Engineer: The target is the CRISPR-associated endoribonuclease Cas2 from unclassified Nitrospirota: MLYMVCYDIGDDGRRREIQKVLEGYGSRVQYSVFDCEMSDLQYRRLREEILCRLNEAEDSVRFYPLCSACSRRIDAAGTGCIAEDDGFFMV

The starting antibody Fv is: VH: EVQLVESGGGLVQPGGSLRLSCAASGFTFSDYEFHWVRQAPGKGLEWVASITPSDGYTSYADSVKGRFTISADTSKNTAYLQMNSLRAEDTAVYYCARLNDEFSGGSTYLYFDYWGQGTLVTVSS VL: DIQMTQSPSSLSASVGDRVTITCRASQSILDYRLAWYQQKPGKAPKLLIYSASRLASGVPSRFSGSRSGTDFTLTISSLQPEDFATYYCQQNWRNNRATFGQGTKVELK

Backbone model:
Amino acid sequence: MLYMVCYDIGDDGRRREIQKVLEGYGSRVQYSVFDCEMSDLQYRRLREEILCRLNEAEDSVRFYPLCSACSRRIDAAGTGCIAEDDGFFMV
Amino acid sequence: EVQLVESGGGLVQPGGSLRLSCAASGFTFSDYEFHWVRQAPGKGLEWVASITPSDGYTSYADSVKGRFTISADTSKNTAYLQMNSLRAEDTAVYYCARLNDEFSGGSTYLYFDYWGQGTLVTVSS
Amino acid sequence: DIQMTQSPSSLSASVGDRVTITCRASQSILDYRLAWYQQKPGKAPKLLIYSASRLASGVPSRFSGSRSGTDFTLTISSLQPEDFATYYCQQNWRNNRATFGQGTKVELK
Repeated sequence: MLYMVCYDIGDDGRRREIQKVLEGYGSRVQYSVFDCEMSDLQYRRLREEILCRLNEAEDSVRFYPLCSACSRRIDAAGTGCIAEDDGFFMV
Repeated sequence: EVQLVESGGGLVQPGGSLRLSCAASGFTFSDYEFHWVRQAPGKGLEWVASITPSDGYTSYADSVKGRFTISADTSKNTAYLQMNSLRAEDTAVYYCARLNDEFSGGSTYLYFDYWGQGTLVTVSS
Repeated sequence: DIQMTQSPSSLSASVGDRVTITCRASQSILDYRLAWYQQKPGKAPKLLIYSASRLASGVPSRFSGSRSGTDFTLTISSLQPEDFATYYCQQNWRNNRATFGQGTKVELK
């Protein structure tokens, strides 16, 4: 199942750790958005690893499961450049 | 007590088909991932495919995608590899391996803790 | 996919020698997804090391693993007769797509 994982992490160090974990499960498609093709078992592994690194007072993470019908309907535009200081993408 | 037993290997002509089985015992089958790993004569290990029986999720190496199908039957505690359009380069010993996970200290350790004995597939032209 | 490049491809050693095998990942990986296996002729692979440095159950303490950057090392501190085998590193970091190094054959000199 495809998951879209969106995060808002305040601390630069925690954000880098969470990004490194996500790189094992998928690809970054926007500044704070990953696409992860995973089994239910892999989703549970990812979730546990993220939650162990999260500061619940400052950070948020969302896991959006997308069925195959919905994932085939994803409408994307542009080339997907990651802008460092010029803006960010929110989900 | 944990056992994985492969079967179904043999001699087959190029373009032919063969189905391998991996019978599991001594543990809860649906709690694990199962992987096929092959080894051509005198060569190294090559990952082939994986399945998570609990939800049927599958993954394939590029070299076999579209020709091989991995499946599982949880009622029989058995994983299968259906091999179609076989080529000479598919000649190998095929191992079934169980992927274990261990969560500790915020990290999930992944490794193949049990392997079957292997079954030989020979594709002769 | 992540490529694992082992070096050397083979080596000859005597009983009692210190043996070092290196495996290099094509990109940075998390070390808790790196494992080492031993394979003897006609047998299935056997787990030696997981999480880059943790010994599997029943593996002698002469085996150790370490990491420096993208380089992972398997060391046998004092080679024993039963250690003549082929050794493989394996990563399982990305998306169910395990990859193995090409192997290192350790032979009696």

How does it sit?

Analyst: It lies across a largely helical surface. Binder residues carry HC or LC, for heavy or light chain, and are numbered sequentially along each chain; unlabelled residues are the target's. HC CDR-H2 covers E37 to L41, while CDR-H3 follows the helix from R45 to R53. LC CDR-L1 reaches K20, Y25 and E49, and CDR-L3 meets E23 to G26 and Q42. All structures and binding effects here are computed, not measured.

Engineer: What comes of HC G105→A, HC G106→S and HC T108→A?

Analyst: HC G105 has no lasting contact, the HC G106 backbone hydrogen-bonds to R53, and HC T108 touches R45 and bonds to E49 through its backbone. The mutant is predicted to bind far worse and has no reliable placement. The loop may need flexible glycines, the threonine, or both.

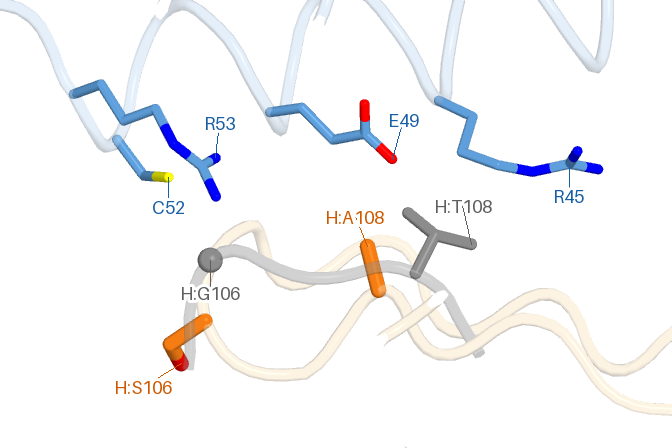
HC T108→A and HC G106→S near R45, E49 and R53, with old side chains gray, new ones orange and target residues blue. In every panel, a dashed line is a polar contact in that particular model; only those that persist from model to model count as bonds in the text.

Engineer: And HC D31→W, LC S28→N and LC N96→E?

Analyst: HC D31 grazes L41, LC S28 hydrogen-bonds to K20, and LC N96 to Q42. Predicted affinity falls sharply. The docking is uncertain, so disturbed hydrogen bonds are only one possible cause.

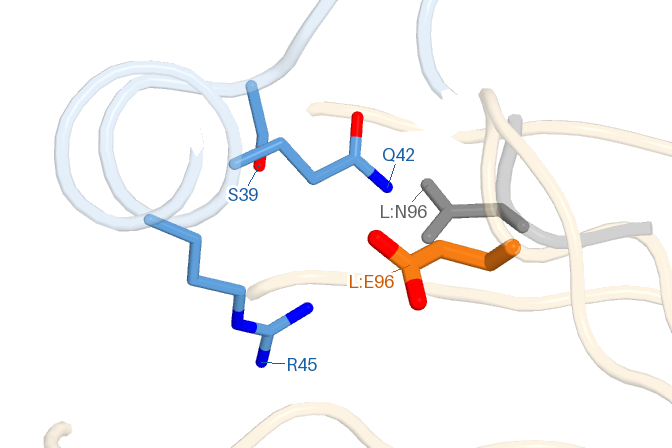
LC N96→E overlaid on the earlier pose, near S39, Q42 and R45.

Engineer: How about HC T52→I, HC Y57→W and LC N95→L?

Analyst: HC T52 rests on S39 and L41, HC Y57 covers E37 to S39 and bonds to the E37 backbone, and LC N95 touches Y25. The mutant scores about level with the start, which stays the current lead. All three new residues reach Q42, and the leucine backbone bonds to G24, but the E37 bond goes. Gains and losses may cancel.

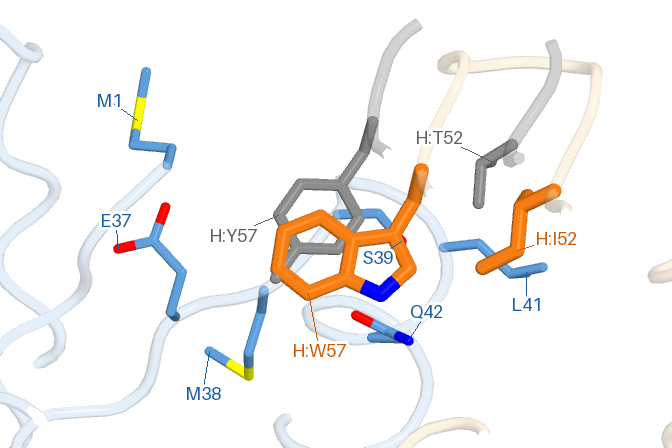
HC Y57→W and HC T52→I beside E37, M38, S39, L41 and Q42.

Engineer: What about HC Y57→R, LC S28→G and LC I29→L?

Analyst: The tyrosine covers E37 to S39, the serine bonds to K20, and the isoleucine brushes K20. This mutant is far inferior by the score, with no dependable pose. Losing the ring or the serine hydroxyl could matter.

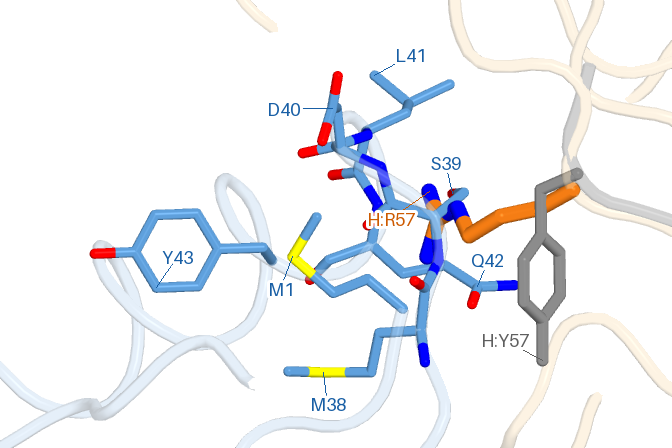
HC Y57→R overlaid on the earlier pose, near M38, S39 and D40.

Engineer: Next, HC D31→Y, LC I29→E and LC N95→G?

Analyst: The first two positions skim L41 and K20, respectively, and LC N95 lies against Y25. It scores far below the current lead and cannot be placed with confidence. Glycine offers Y25 no side chain, though either companion could be responsible.

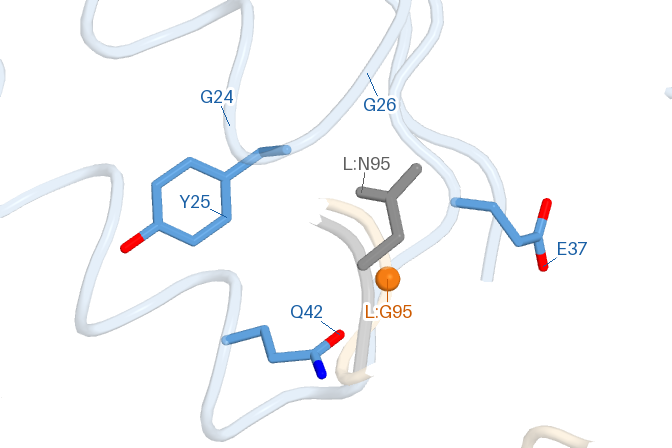
LC N95→G overlaid on the earlier pose, near G24, Y25 and Q42.

Engineer: What does LC R33→L do alone?

Analyst: The arginine hydrogen-bonds to Y25 and forms a salt bridge with E49. Predicted affinity drops steeply, and no trustworthy pose remains. Leucine can make neither interaction, suggesting that this link between two target helices anchors the binder.

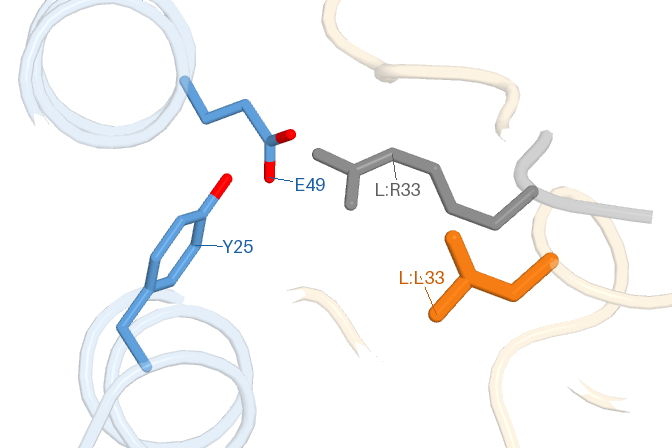
LC R33→L beside Y25 and E49.

Engineer: And HC Y57→F, HC S107→Y and LC R94→K?

Analyst: HC Y57 bonds to the E37 backbone, HC S107 grazes E49 and R53, and LC R94 bonds to the backbones of E23 and G26. The mutant is predicted to bind better and becomes the current lead. Phenylalanine still covers E37 to S39 without the hydroxyl, while the new tyrosine and lysine touch only lightly. HC T108 gains packing with E49, and LC L30 with V21. A closer fit may help, but no single substitution earns the credit.

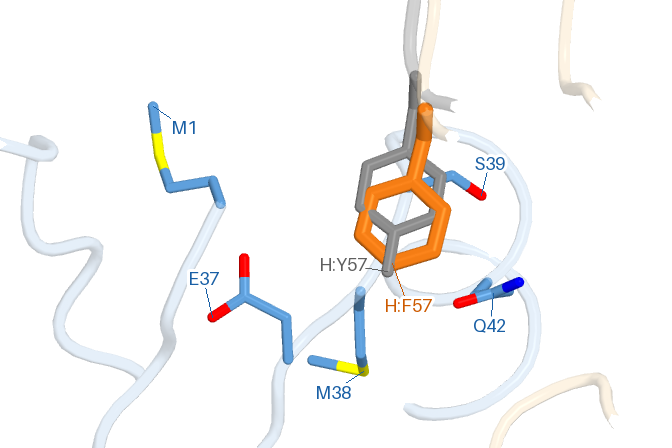
HC Y57→F beside E37, M38 and S39.

Engineer: From there, HC D101→S, HC T108→R and LC W93→E?

Analyst: HC D101 pairs with R44 and R45, HC T108 contacts R45 and E49, and LC W93 lies over K20, E23 and G24. The mutant scores far below the current lead. Serine keeps just a hydrogen bond to R45, and glutamate hardly reaches G24. The new arginine pairs with E48 and E49 but sits near positive R45. Its salt bridges apparently cannot offset that repulsion and the lost contacts.

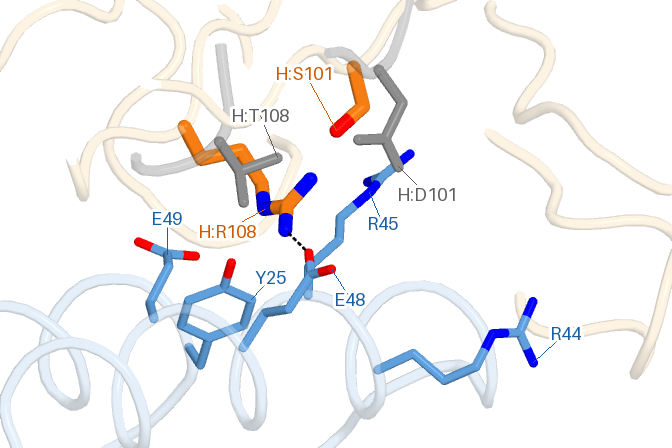
HC T108→R and HC D101→S near R44, R45, E48 and E49.

Engineer: What about just LC W93→F?

Analyst: The tryptophan covers K20, E23 and G24. Predicted affinity is essentially unchanged, so the current lead stands. Phenylalanine covers the same residues, and neighbouring LC K94 and LC N95 gain contacts. The smaller ring seems sufficient.

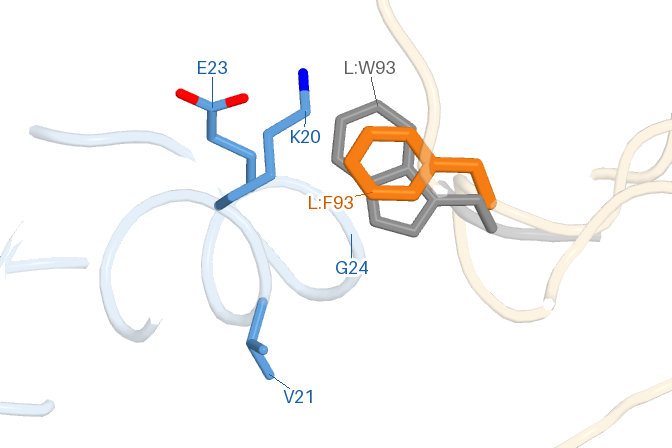
LC W93→F beside K20, E23 and G24.

Engineer: And HC T108→K, LC I29→P and LC Y32→F?

Analyst: HC T108 touches R45 and, like LC Y32, hydrogen-bonds to E49; LC I29 brushes K20. The mutant is predicted to bind much worse, with its position unresolved. Lysine might repel R45, or proline might distort CDR-L1.

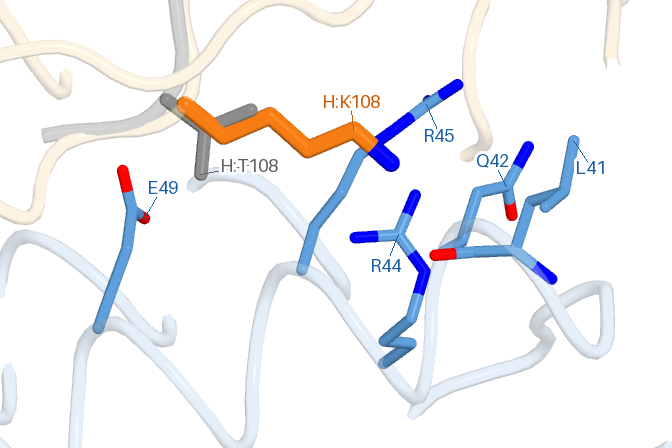
HC T108→K overlaid on the earlier pose, near R45 and E49.

Engineer: How do LC L30→F, LC Y32→F and LC N95→I fare?

Analyst: LC L30 rests on K20 and V21, LC Y32 bonds to E49, and the LC N95 backbone bonds to G24. This mutant is superior by the score and is now the current lead. LC F30 keeps both contacts, LC F32 gives up the E49 bond, and LC I95 retains the G24 bond while nestling against Y25 and Q42. HC E33 also gains a bond to Q42. Added nonpolar packing plausibly outweighs the lost hydrogen bonds.

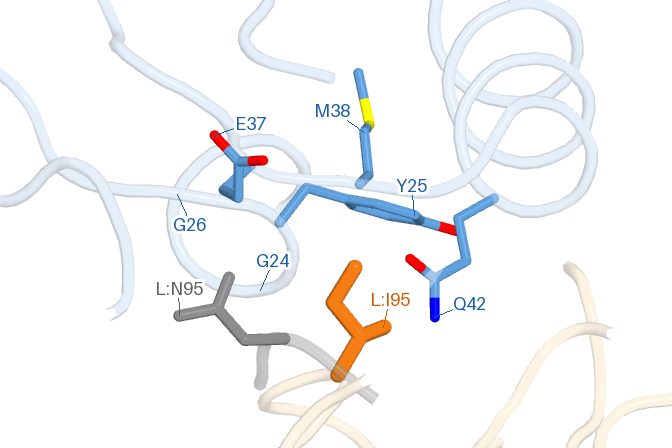
LC N95→I beside G24, Y25 and Q42.

Engineer: What if LC I95→L follows?

Analyst: The isoleucine contacts G24, Y25 and Q42. Predicted affinity falls, and leucine holds no consistent contact. It does reach those residues in the earlier triple mutant, so isoleucine's branching near the backbone may suit this particular loop context.

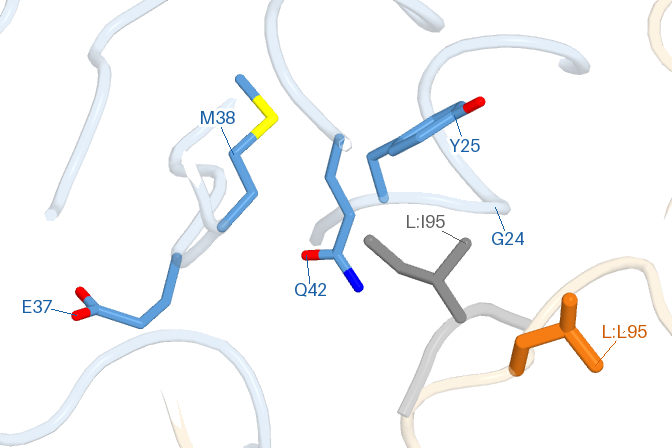
LC I95→L near G24, Y25 and Q42.

Engineer: And HC F103→Y, HC Y107→G and HC T108→K?

Analyst: HC F103 lies along E48, E49 and C52, HC Y107 now leans on R53, and HC T108 contacts R45 and E49. The mutant is far inferior by the score and lacks a convincing pose. Every replacement of HC T108 accompanies a large predicted loss, although always alongside other substitutions.

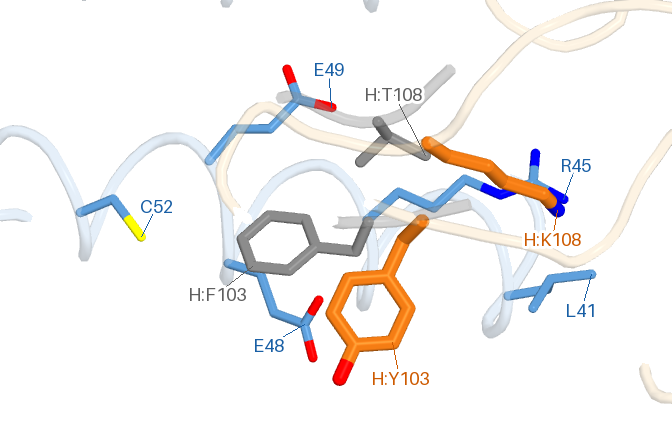
HC F103→Y and HC T108→K overlaid on the earlier pose, near R45, E48, E49 and C52.

Engineer: What about HC Y107→G, LC K94→F and LC N96→Y?

Analyst: HC Y107 touches R53, LC K94 bonds to the E23 backbone, and LC N96 bonds to Q42. Predicted affinity falls a long way. All three interactions vanish: glycine skims E49, phenylalanine skims G24, and the new tyrosine finds no stable partner. Those CDR-L3 sites probably favor hydrogen-bonding side chains of the right reach over rings.

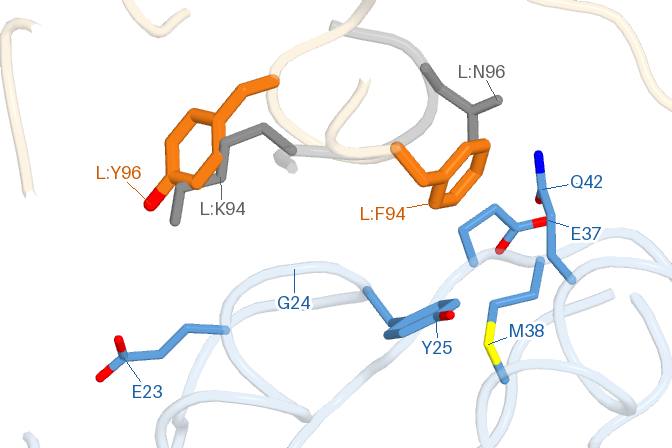
LC K94→F and LC N96→Y near E23, G24 and Q42.

Engineer: And HC D55→E, HC L110→I and LC R33→Y?

Analyst: HC D55 touches S39 and bonds to the D40 backbone, HC L110 rests on R45, and LC R33 links Y25 and E49. The mutant scores far below the current lead. Glutamate and isoleucine keep their predecessors' contacts, and tyrosine hydrogen-bonds to E49, but the pose shifts and HC E33 loses Q42 and R45. As with leucine at LC 33, the missing salt bridge is a likely contributor.

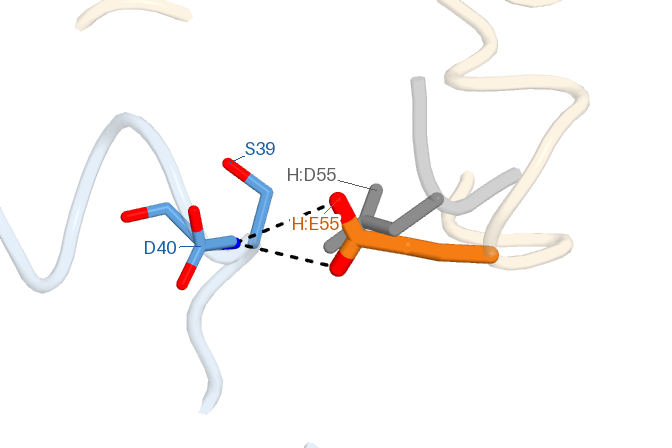
HC D55→E beside S39 and D40.

Engineer: What does LC W93→F do in the current lead?

Analyst: The tryptophan still covers K20, E23 and G24. Here the mutant is predicted to bind better and takes over as the current lead. The contacts are unchanged and do not explain the gain. Since this substitution is neutral in the earlier background, its value seems to depend on the other light-chain changes.

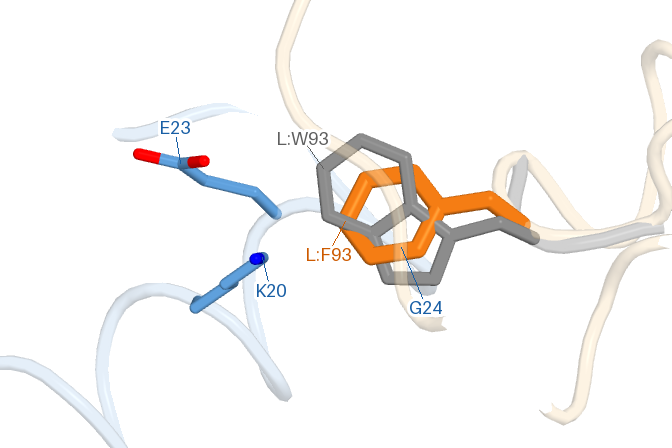
LC W93→F beside K20, E23 and G24.

Engineer: And HC F57→Y, LC F93→L and LC K94→D?

Analyst: The rings cover E37 to S39 and the K20, E23, G24 patch, respectively, and the lysine bonds to the E23 backbone. Predicted affinity plunges, leaving no credible placement. Tyrosine at HC 57 is tolerated in the starting design, so suspicion falls more on the lost LC ring or on aspartate near acidic E23.

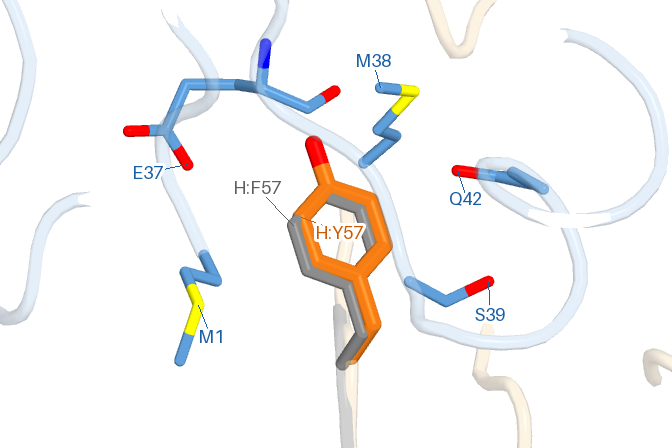
HC F57→Y overlaid on the earlier pose, near E37, M38 and S39.

Engineer: What about HC Y109→P?

Analyst: That tyrosine has no persistent target contact. The mutant scores about the same, and the current lead stays. Proline makes no lasting contact either, so this position probably contributes little directly.

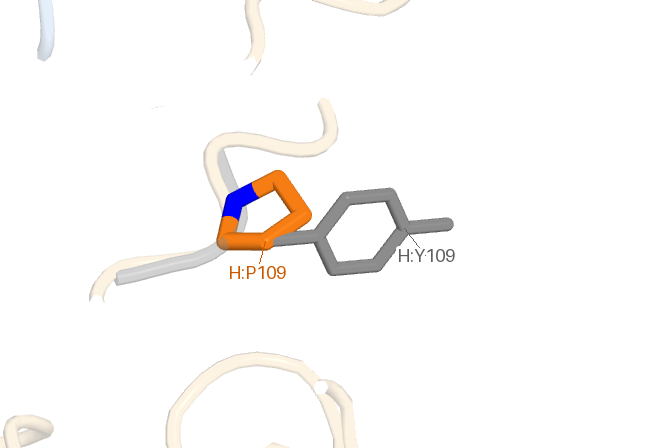
HC Y109→P, with no target residue close enough to draw.

Engineer: Which design comes out best overall?

Analyst: It carries HC Y57→F and HC S107→Y, plus LC L30→F, LC Y32→F, LC W93→F, LC R94→K and LC N95→I. It scores far above the start, with a confidently predicted interface.

Its sequence is: VH: EVQLVESGGGLVQPGGSLRLSCAASGFTFSDYEFHWVRQAPGKGLEWVASITPSDGFTSYADSVKGRFTISADTSKNTAYLQMNSLRAEDTAVYYCARLNDEFSGGYTYLYFDYWGQGTLVTVSS VL: DIQMTQSPSSLSASVGDRVTITCRASQSIFDFRLAWYQQKPGKAPKLLIYSASRLASGVPSRFSGSRSGTDFTLTISSLQPEDFATYYCQQNFKINRATFGQGTKVELK

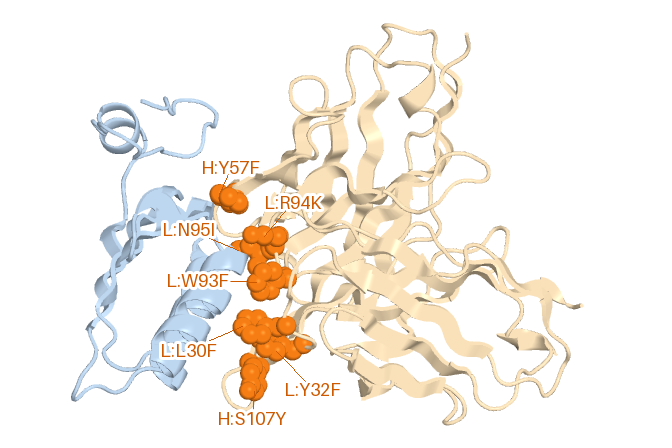
The whole final complex, with the target pale blue, the binder pale orange and side chains that differ from the start as orange spheres.

Engineer: What does this target want from a binder?

Analyst: The predictions favor complementary charges at the centre: arginine at LC 33 for E49 and Y25, and acids at HC 33 and HC 101 for R45. Small, neutral HC T108 fits beside both R45 and E49. Around that core, they favor rings at HC 57 over E37 to S39, HC 103 over E48 and C52, HC 107 against R53, and LC 30 and LC 93 over the K20 to G24 stretch. Isoleucine suits LC 95 against Y25 and Q42, with hydrogen-bond donors at LC 28, LC 94 and LC 96.

The clearest thing to avoid is replacing LC R33, followed by leucine in place of LC I95. On evidence from combined substitutions only, the predictions also disfavor positive charge at HC 108, acids at LC 93, LC 94 or LC 96, and loss of the CDR-H3 glycines.